Mutating a minibinder against thymidylate kinase

The starting design is an 84-residue minibinder that sits against thymidylate kinase from Anaerobiospirillum, using an N-terminal loop and three of its helices. All complexes described here are models, and every binding outcome is predicted from them rather than measured.

Target sequence: MAEQAACSGQVLAAQNAGATPRRGLFIVLEGGEGAGKSTQLQTVKSCMQELGFTVECTREPGGTKLAEQIRSILLTKDPDEALCSTSELLLMYAARAQLVRSKIRPLMEQGVVVISDRFDLSTIAYQGYGRGFDLQEIKALRELAIGDFKPDLTLLFDVDVDTGMQRVLQRSSKDRIEEESRQFFTRVRQGYLDYAQQHPDEVCMLDGSGSVEQVAEKVRQVLQEHFGHLQVQA

Starting binder: MSRYERYSYDGGVDPRFVDELYNLLDDDERKEFDEELEELSDEQFDLFMHMLDIALERLKREGGGSKEELLEANERIFRRIAGR

Folding the sequences together gives this model.
Amino acid sequence: MAEQAACSGQVLAAQNAGATPRRGLFIVLEGGEGAGKSTQLQTVKSCMQELGFTVECTREPGGTKLAEQIRSILLTKDPDEALCSTSELLLMYAARAQLVRSKIRPLMEQGVVVISDRFDLSTIAYQGYGRGFDLQEIKALRELAIGDFKPDLTLLFDVDVDTGMQRVLQRSSKDRIEEESRQFFTRVRQGYLDYAQQHPDEVCMLDGSGSVEQVAEKVRQVLQEHFGHLQVQA
Amino acid sequence: MSRYERYSYDGGVDPRFVDELYNLLDDDERKEFDEELEELSDEQFDLFMHMLDIALERLKREGGGSKEELLEANERIFRRIAGR
Repeated sequence: MAEQAACSGQVLAAQNAGATPRRGLFIVLEGGEGAGKSTQLQTVKSCMQELGFTVECTREPGGTKLAEQIRSILLTKDPDEALCSTSELLLMYAARAQLVRSKIRPLMEQGVVVISDRFDLSTIAYQGYGRGFDLQEIKALRELAIGDFKPDLTLLFDVDVDTGMQRVLQRSSKDRIEEESRQFFTRVRQGYLDYAQQHPDEVCMLDGSGSVEQVAEKVRQVLQEHFGHLQVQA
Repeated sequence: MSRYERYSYDGGVDPRFVDELYNLLDDDERKEFDEELEELSDEQFDLFMHMLDIALERLKREGGGSKEELLEANERIFRRIAGR
């Protein structure tokens, strides 16, 4: 049978720690293709749970009742009326505004750690740098939609573009499609690197090369360094 | 929701030309497309969607883009990523 004293001790420690409420955190995972980002979501979740946090993962667009309706519009392709780039960007930011105001901020006020697999930086990197959307328009929409709200930490998984592509390709042909893909992903990576350089307090760059377990160990180390002091002491 | 639909949502690359291909597929072809995508690792899937969209955009710019040409591009990109 499970140890009732261990369960009681954990509950008691949480009750005792409640005298000084611990605010929640918003942690985002970012990175280009082949950088190892997606395999690390569980690592981040587990690490923050081990520090004593309740953890919620979220997605975009979506995550609230109204944001899911906006997601439905973005997903529904009408062959007779294409969604134009401007409308798509506006809808993405409307959904982001709903998610931040109605879910992320309230959860953080309750002491919950919210983890998002991609967030606003992905829009800058992919739509902005990659696809050539106007960065000034993206900045204006960001300011309108979420103001000065930003993650407490963004984990940016980085690997050079050739390594990332080689990691997932079974065979390279070095044709024009592969060269255009390399150029696209190079622009995306530059968007991530520029943002990281401008926001060193928000973004922690992680070398995405190596095995999943090697990267996971670095992720644990970074999270312990940034947030280990928040662990509740018995 | 399929991996294809989830990709379109998650704040990554807008796969407009992959969307155009998907809309041309009949139900059986969509089922096969969705099933093949489920076989990919997460990183293979992300790269596939980006490379395919770029390839399809290129075909359209060059005056191509028949369903047959789009499907051929799809198969070539999938083979490079998955190896089969």

Binder helix 3 lays Leu47, His50, Met51 and Ile54 across a largely hydrophobic target surface that includes Val168, Leu169, Phe184 and Phe185. From helix 4, Ile77 and Ile81 reach target Ile177 and Leu169. The binder's loop rests Tyr9 against target Leu74 and Leu75, and helix 1 pairs Asp19 with target Lys77. Each mutant is made from the best design so far and compared with it.

The first mutation is G12E, at a loop glycine whose backbone hydrogen-bonds to target Gln127. The predicted outcome is a loss of binding, and the mutant finds no reliable placement on the target. Glycine may fit because it takes little room and allows backbone angles that glutamate does not.

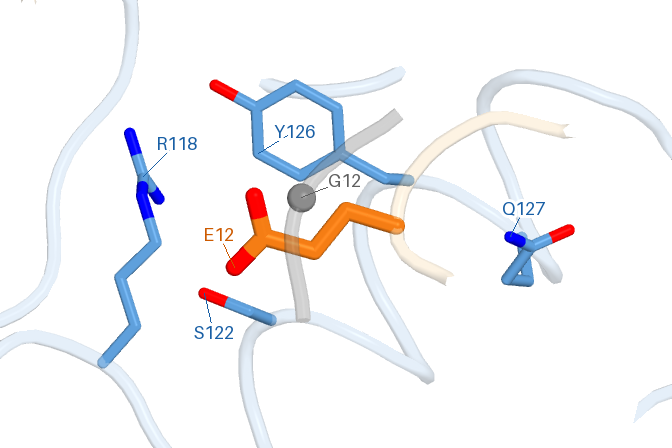
G12E near target Tyr126 and Gln127, with the old side chain gray, the new one orange and target residues blue. In every panel, a dashed line is a polar contact in that particular model; the text counts only contacts that most of the models share.

L47F enlarges a helix 3 leucine that lies against target Val168, Leu169 and Phe185. In the prediction, this leaves binding about as it is. The ring keeps Val168 and Phe185 and trades Leu169 for target Glu33, Gly164 and Met165, while binder His50 loses its hydrogen bond to Glu33. The gains and losses seem to cancel, and Leu47 stays.

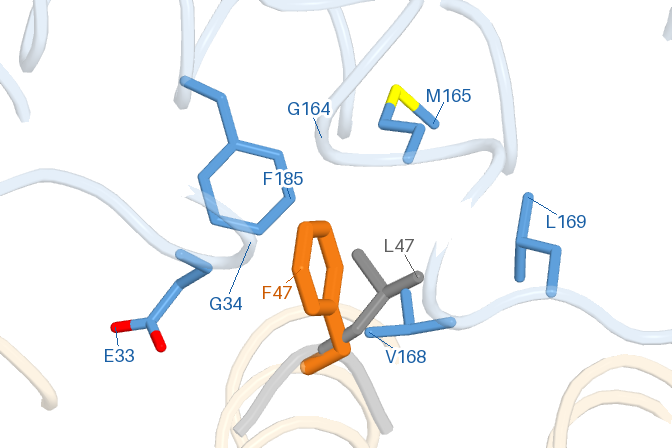
L47F among target Glu33, Met165, Val168, Leu169 and Phe185.

Y9V shrinks the loop tyrosine that touches target Pro61, Leu74 and Leu75. Against the best design so far, the mutant ties on predicted affinity. Valine keeps all three partners and adds target Arg71, suggesting that a small hydrophobic side chain can serve this patch too. The tyrosine is retained.

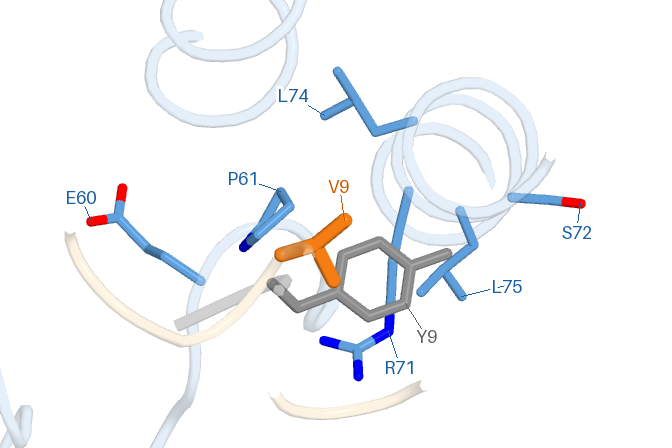
Y9V beside target Pro61, Arg71, Leu74 and Leu75.

R6E reverses the charge of a loop residue that only grazes target Arg71. With it, the modeled binder appears to hold the target more tightly. Glu6 lies loosely near target Arg59 and Arg71, and binder Tyr9 gains contact with target Met92, while Met1 leaves target Leu75. No salt bridge forms at position 6, so the likely benefit is a general attraction to the arginines in place of repulsion. This becomes the best design so far.

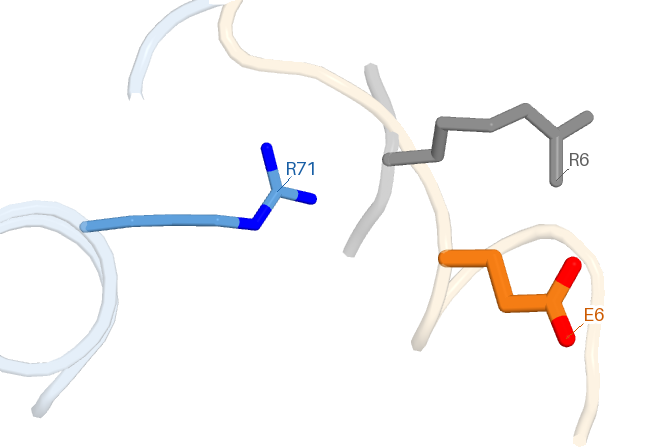
R6E next to target Arg71.

A82M lengthens a helix 4 residue that just brushes target Gln170. The computed outcome is no real change in binding. Methionine makes little more contact than alanine, probably because this position lies at the edge of the interface. The mutation is set aside.

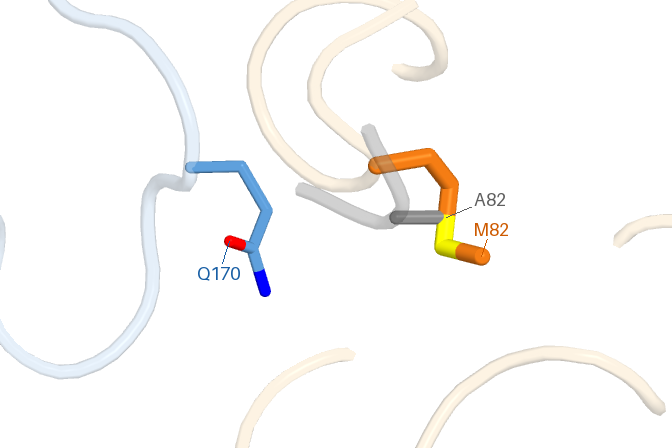
A82M near target Gln170.

R58P replaces a helix 3 arginine that lies along target Arg176 and forms a salt bridge with target Glu180. Its predicted effect is to weaken binding. Proline loses the bridge and scarcely reaches Arg176, and binder Glu62 loses its own salt bridge to that arginine. Lacking a backbone NH, proline may also distort the helix, so the cost could be both electrostatic and structural.

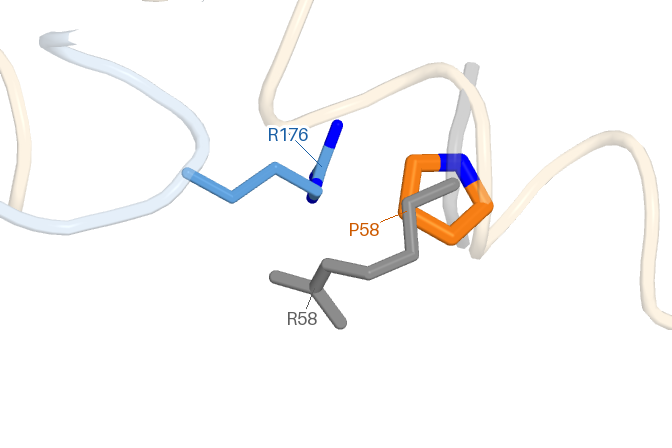
R58P near target Arg176, with the old binder laid onto the new pose.

S8A removes a loop hydroxyl from a residue that hydrogen-bonds to the backbone of target Glu60. The mutant is level with the best design so far on predicted affinity. Alanine makes only glancing contact with target Pro61, Arg71 and Leu75, and binder Tyr9 loses a hydrogen bond to target Glu88. Neither bond seems essential, though Ser8 stays.

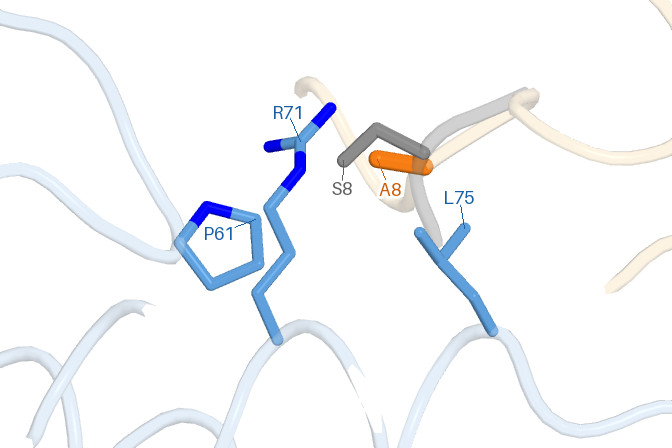
S8A near target Pro61, Arg71 and Leu75, with the old binder laid onto the new pose.

Y7L changes a loop tyrosine that sits at the fringe of target Arg71. With leucine there, the binder appears just as tightly bound in the model. Leu7 skims Arg71 and target Leu75, while binder Tyr9 shifts its hydrogen bond from target Glu88 to the backbone of target Leu74. Neither side chain at position 7 is much engaged, which may explain the tie, and the mutation is dropped.

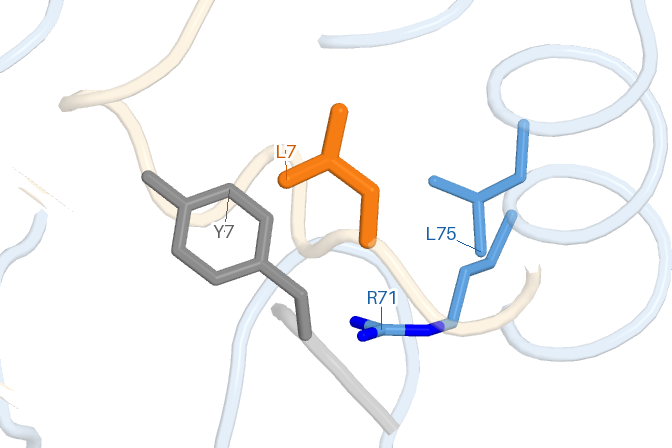
Y7L beside target Arg71 and Leu75.

I77W puts a large ring in place of the helix 4 isoleucine that rests on target Ile177. The result is a predicted loss of binding. Tryptophan keeps Ile177 and adds target Asp175, and binder Asp14 gains a salt bridge to target Arg131. However, binder His50 loses its hydrogen bond to target Glu33, and Tyr9 loses both target Met92 and its bond to target Glu88. The extra bulk may shift how the whole binder sits.

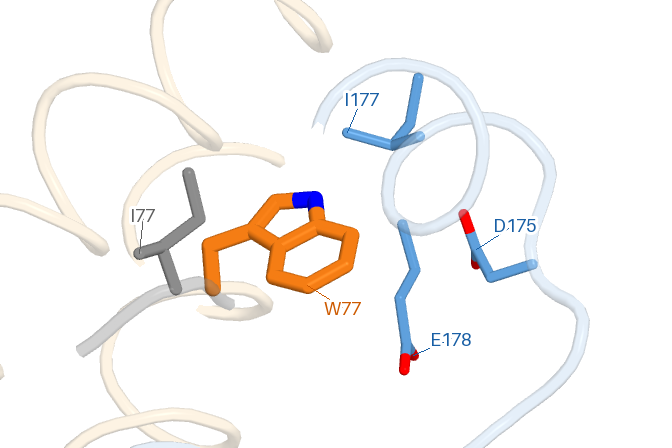
I77W against target Asp175, Ile177 and Glu178.

I81E places a charge at a helix 4 position that now lightly touches target Val168, Leu169 and Gln170. This is predicted to weaken binding greatly, and no dependable complex emerges. A carboxylate beside these mostly nonpolar neighbors would probably shed water without finding a charged partner. Even a lightly engaged position can be sensitive to polarity.

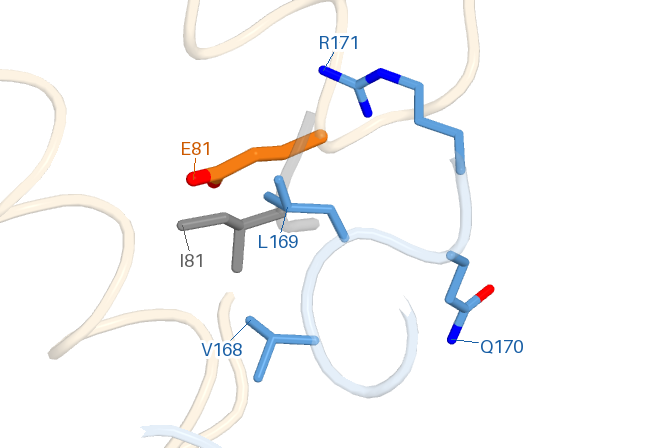
I81E near target Val168, Leu169, Gln170 and Arg171.

H50N+E62W alters two helix 3 residues. His50 hydrogen-bonds to target Glu33 and lies against target Tyr126 and Phe185, while Glu62 pairs with target Arg176. Against the best design so far, the mutant loses heavily on predicted affinity, and its position on the target is uncertain. Asparagine lacks the histidine's ring and tryptophan cannot form the salt bridge, but their separate costs are unknown.

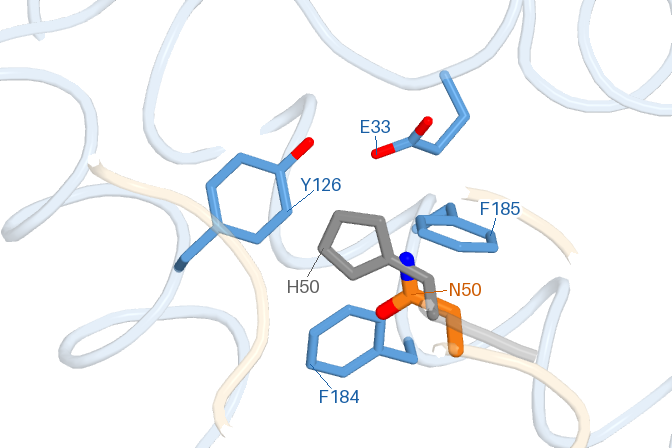
H50N among target Glu33, Tyr126, Phe184 and Phe185.

E6F returns to the loop glutamate lying loosely by target Arg59 and Arg71. With phenylalanine, the modeled binder appears to bind far less tightly and has no convincing pose. Losing the negative charge may contribute, but the design with arginine here did find a pose, so charge is unlikely to be the whole reason. The sparse contacts do not explain so large a drop.

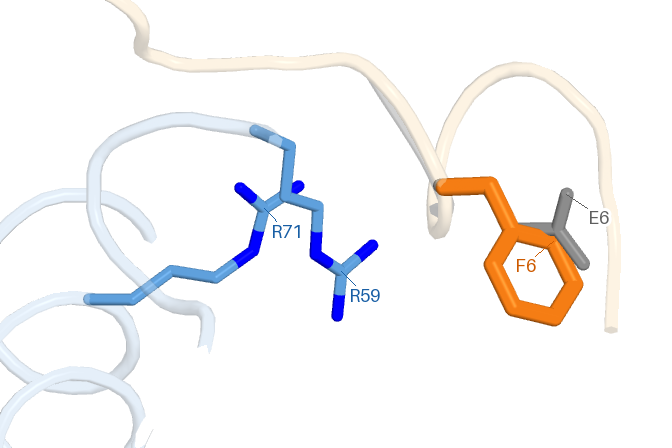
E6F near target Arg59 and Arg71.

M51A+I77F trims the helix 3 methionine that touches target Leu169 and Ser181, and enlarges the isoleucine on target Ile177. The predicted outcome is a large loss of binding, with no trustworthy arrangement of the two proteins. Alanine could leave a hollow, and phenylalanine could crowd its site as tryptophan may have done. Neither mutation can be blamed alone.

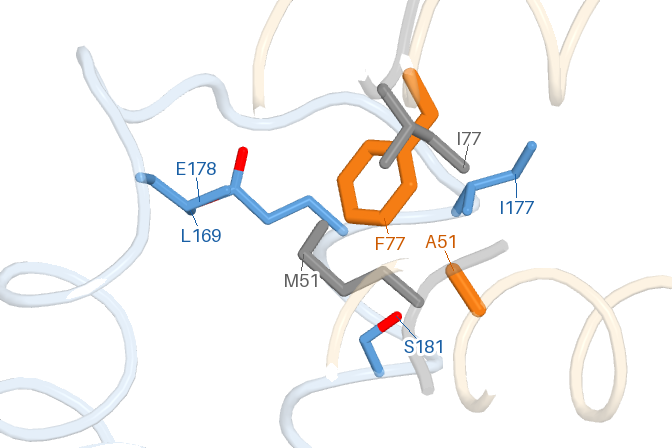
M51A+I77F with target Leu169, Ile177, Glu178 and Ser181.

D19N+D46L removes two negative charges. Asp19 in helix 1 forms a salt bridge with target Lys77, whereas Asp46 in helix 3 sits close to the like-charged target Glu33. Together they leave computed binding essentially unchanged. Asn19 still touches Lys77 without the bridge, and Leu46 settles against Glu33. A lost attraction may offset a relieved repulsion, or both may matter little. The pair is not kept.

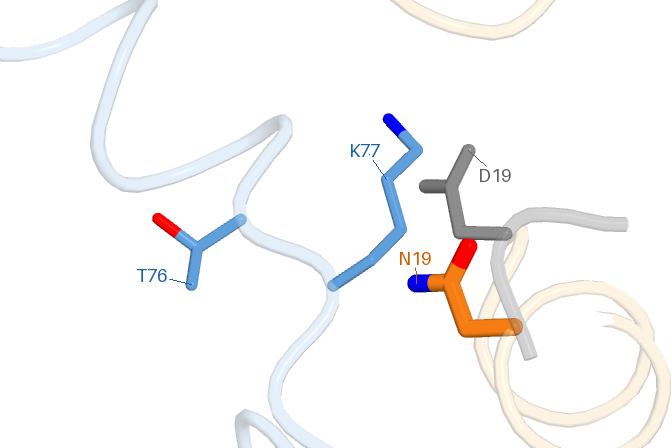
D19N beside target Thr76 and Lys77.

R80M changes a helix 4 arginine that forms a salt bridge with target Asp175 and backbone hydrogen bonds with target Gln170 and Arg171. The mutant beats the best design so far on predicted affinity. Methionine preserves the backbone bonds and exchanges the bridge for contact with target Ile177, while binder Arg16 gains a hydrogen bond to target Ser85. Covering the isoleucine is plausibly worth more than an ion pair that competes with water. R80M is carried forward alongside R6E.

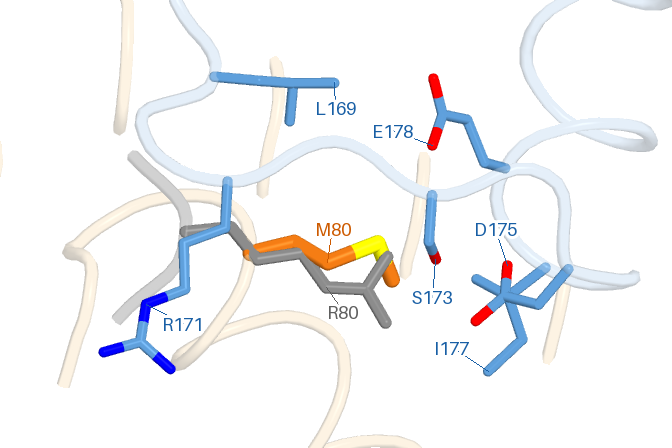
R80M near target Arg171, Asp175 and Ile177.

D53S+R79V replaces a helix 3 aspartate paired with target Arg131 and a helix 4 arginine that grazes target Arg171. With both, the binder is predicted to bind more tightly. Ser53 has no lasting target contact, and Val79 remains marginal. Binder Asp14 now forms a salt bridge with Arg131, and Ser8 and Tyr9 hydrogen-bond to the backbones of target Glu60 and Leu74. Handing Arg131 to the loop may help, as may removing a positive charge near Arg171, but the two mutations cannot be separated. Both are kept.

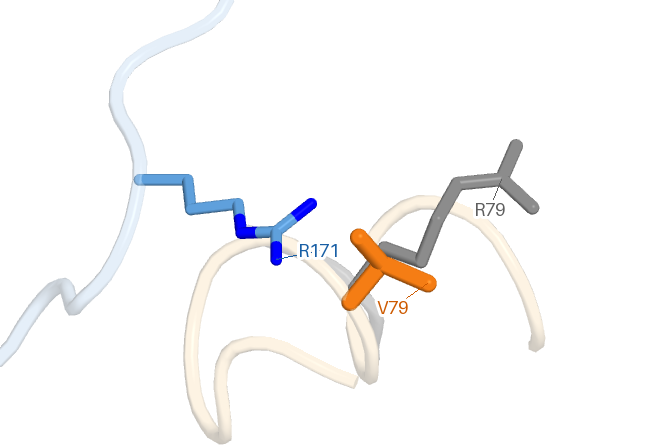
R79V near target Arg171.

The best design overall is R6E+D53S+R79V+R80M. It has a confidently modeled interface and is predicted to bind far better than the starting design.

Final binder: MSRYEEYSYDGGVDPRFVDELYNLLDDDERKEFDEELEELSDEQFDLFMHMLSIALERLKREGGGSKEELLEANERIFVMIAGR

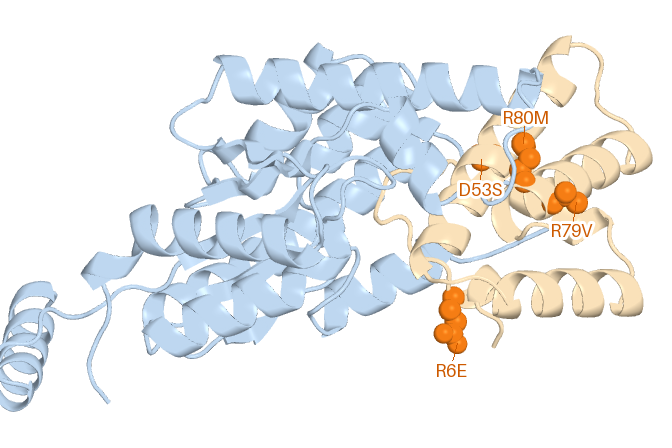
The whole final complex, with the target pale blue, the binder pale orange and side chains that differ from the start as orange spheres.

For this target, the predictions favor a well-fitted, mostly hydrophobic center. Binder Leu47, His50, Met51 and Ile54 cover the surface around target Val168, Leu169, Phe184 and Phe185, with phenylalanine tolerated at 47. His50 and Met51 are worth preserving, although each was changed only as part of a pair. Target Ile177 suits medium-sized nonpolar side chains, isoleucine at binder position 77 and methionine at 80, with the backbone of residue 80 bonded to target Gln170 and Arg171.

Around that center, the models favor glutamate at binder position 6 near the target's arginines, glycine at 12, tyrosine or valine at 9, and arginine at 58 facing target Glu180. Ser53 and Val79 are favored as a pair, and positions 7, 8 and 82 tolerate the substitutions tried. The predictions argue against glutamate at 12 or 81, phenylalanine at 6, proline at 58 and large rings at 77. They also suggest judging each salt bridge on its own, since the final design gives up those made by binder Asp53 and Arg80 and is still expected to bind more tightly.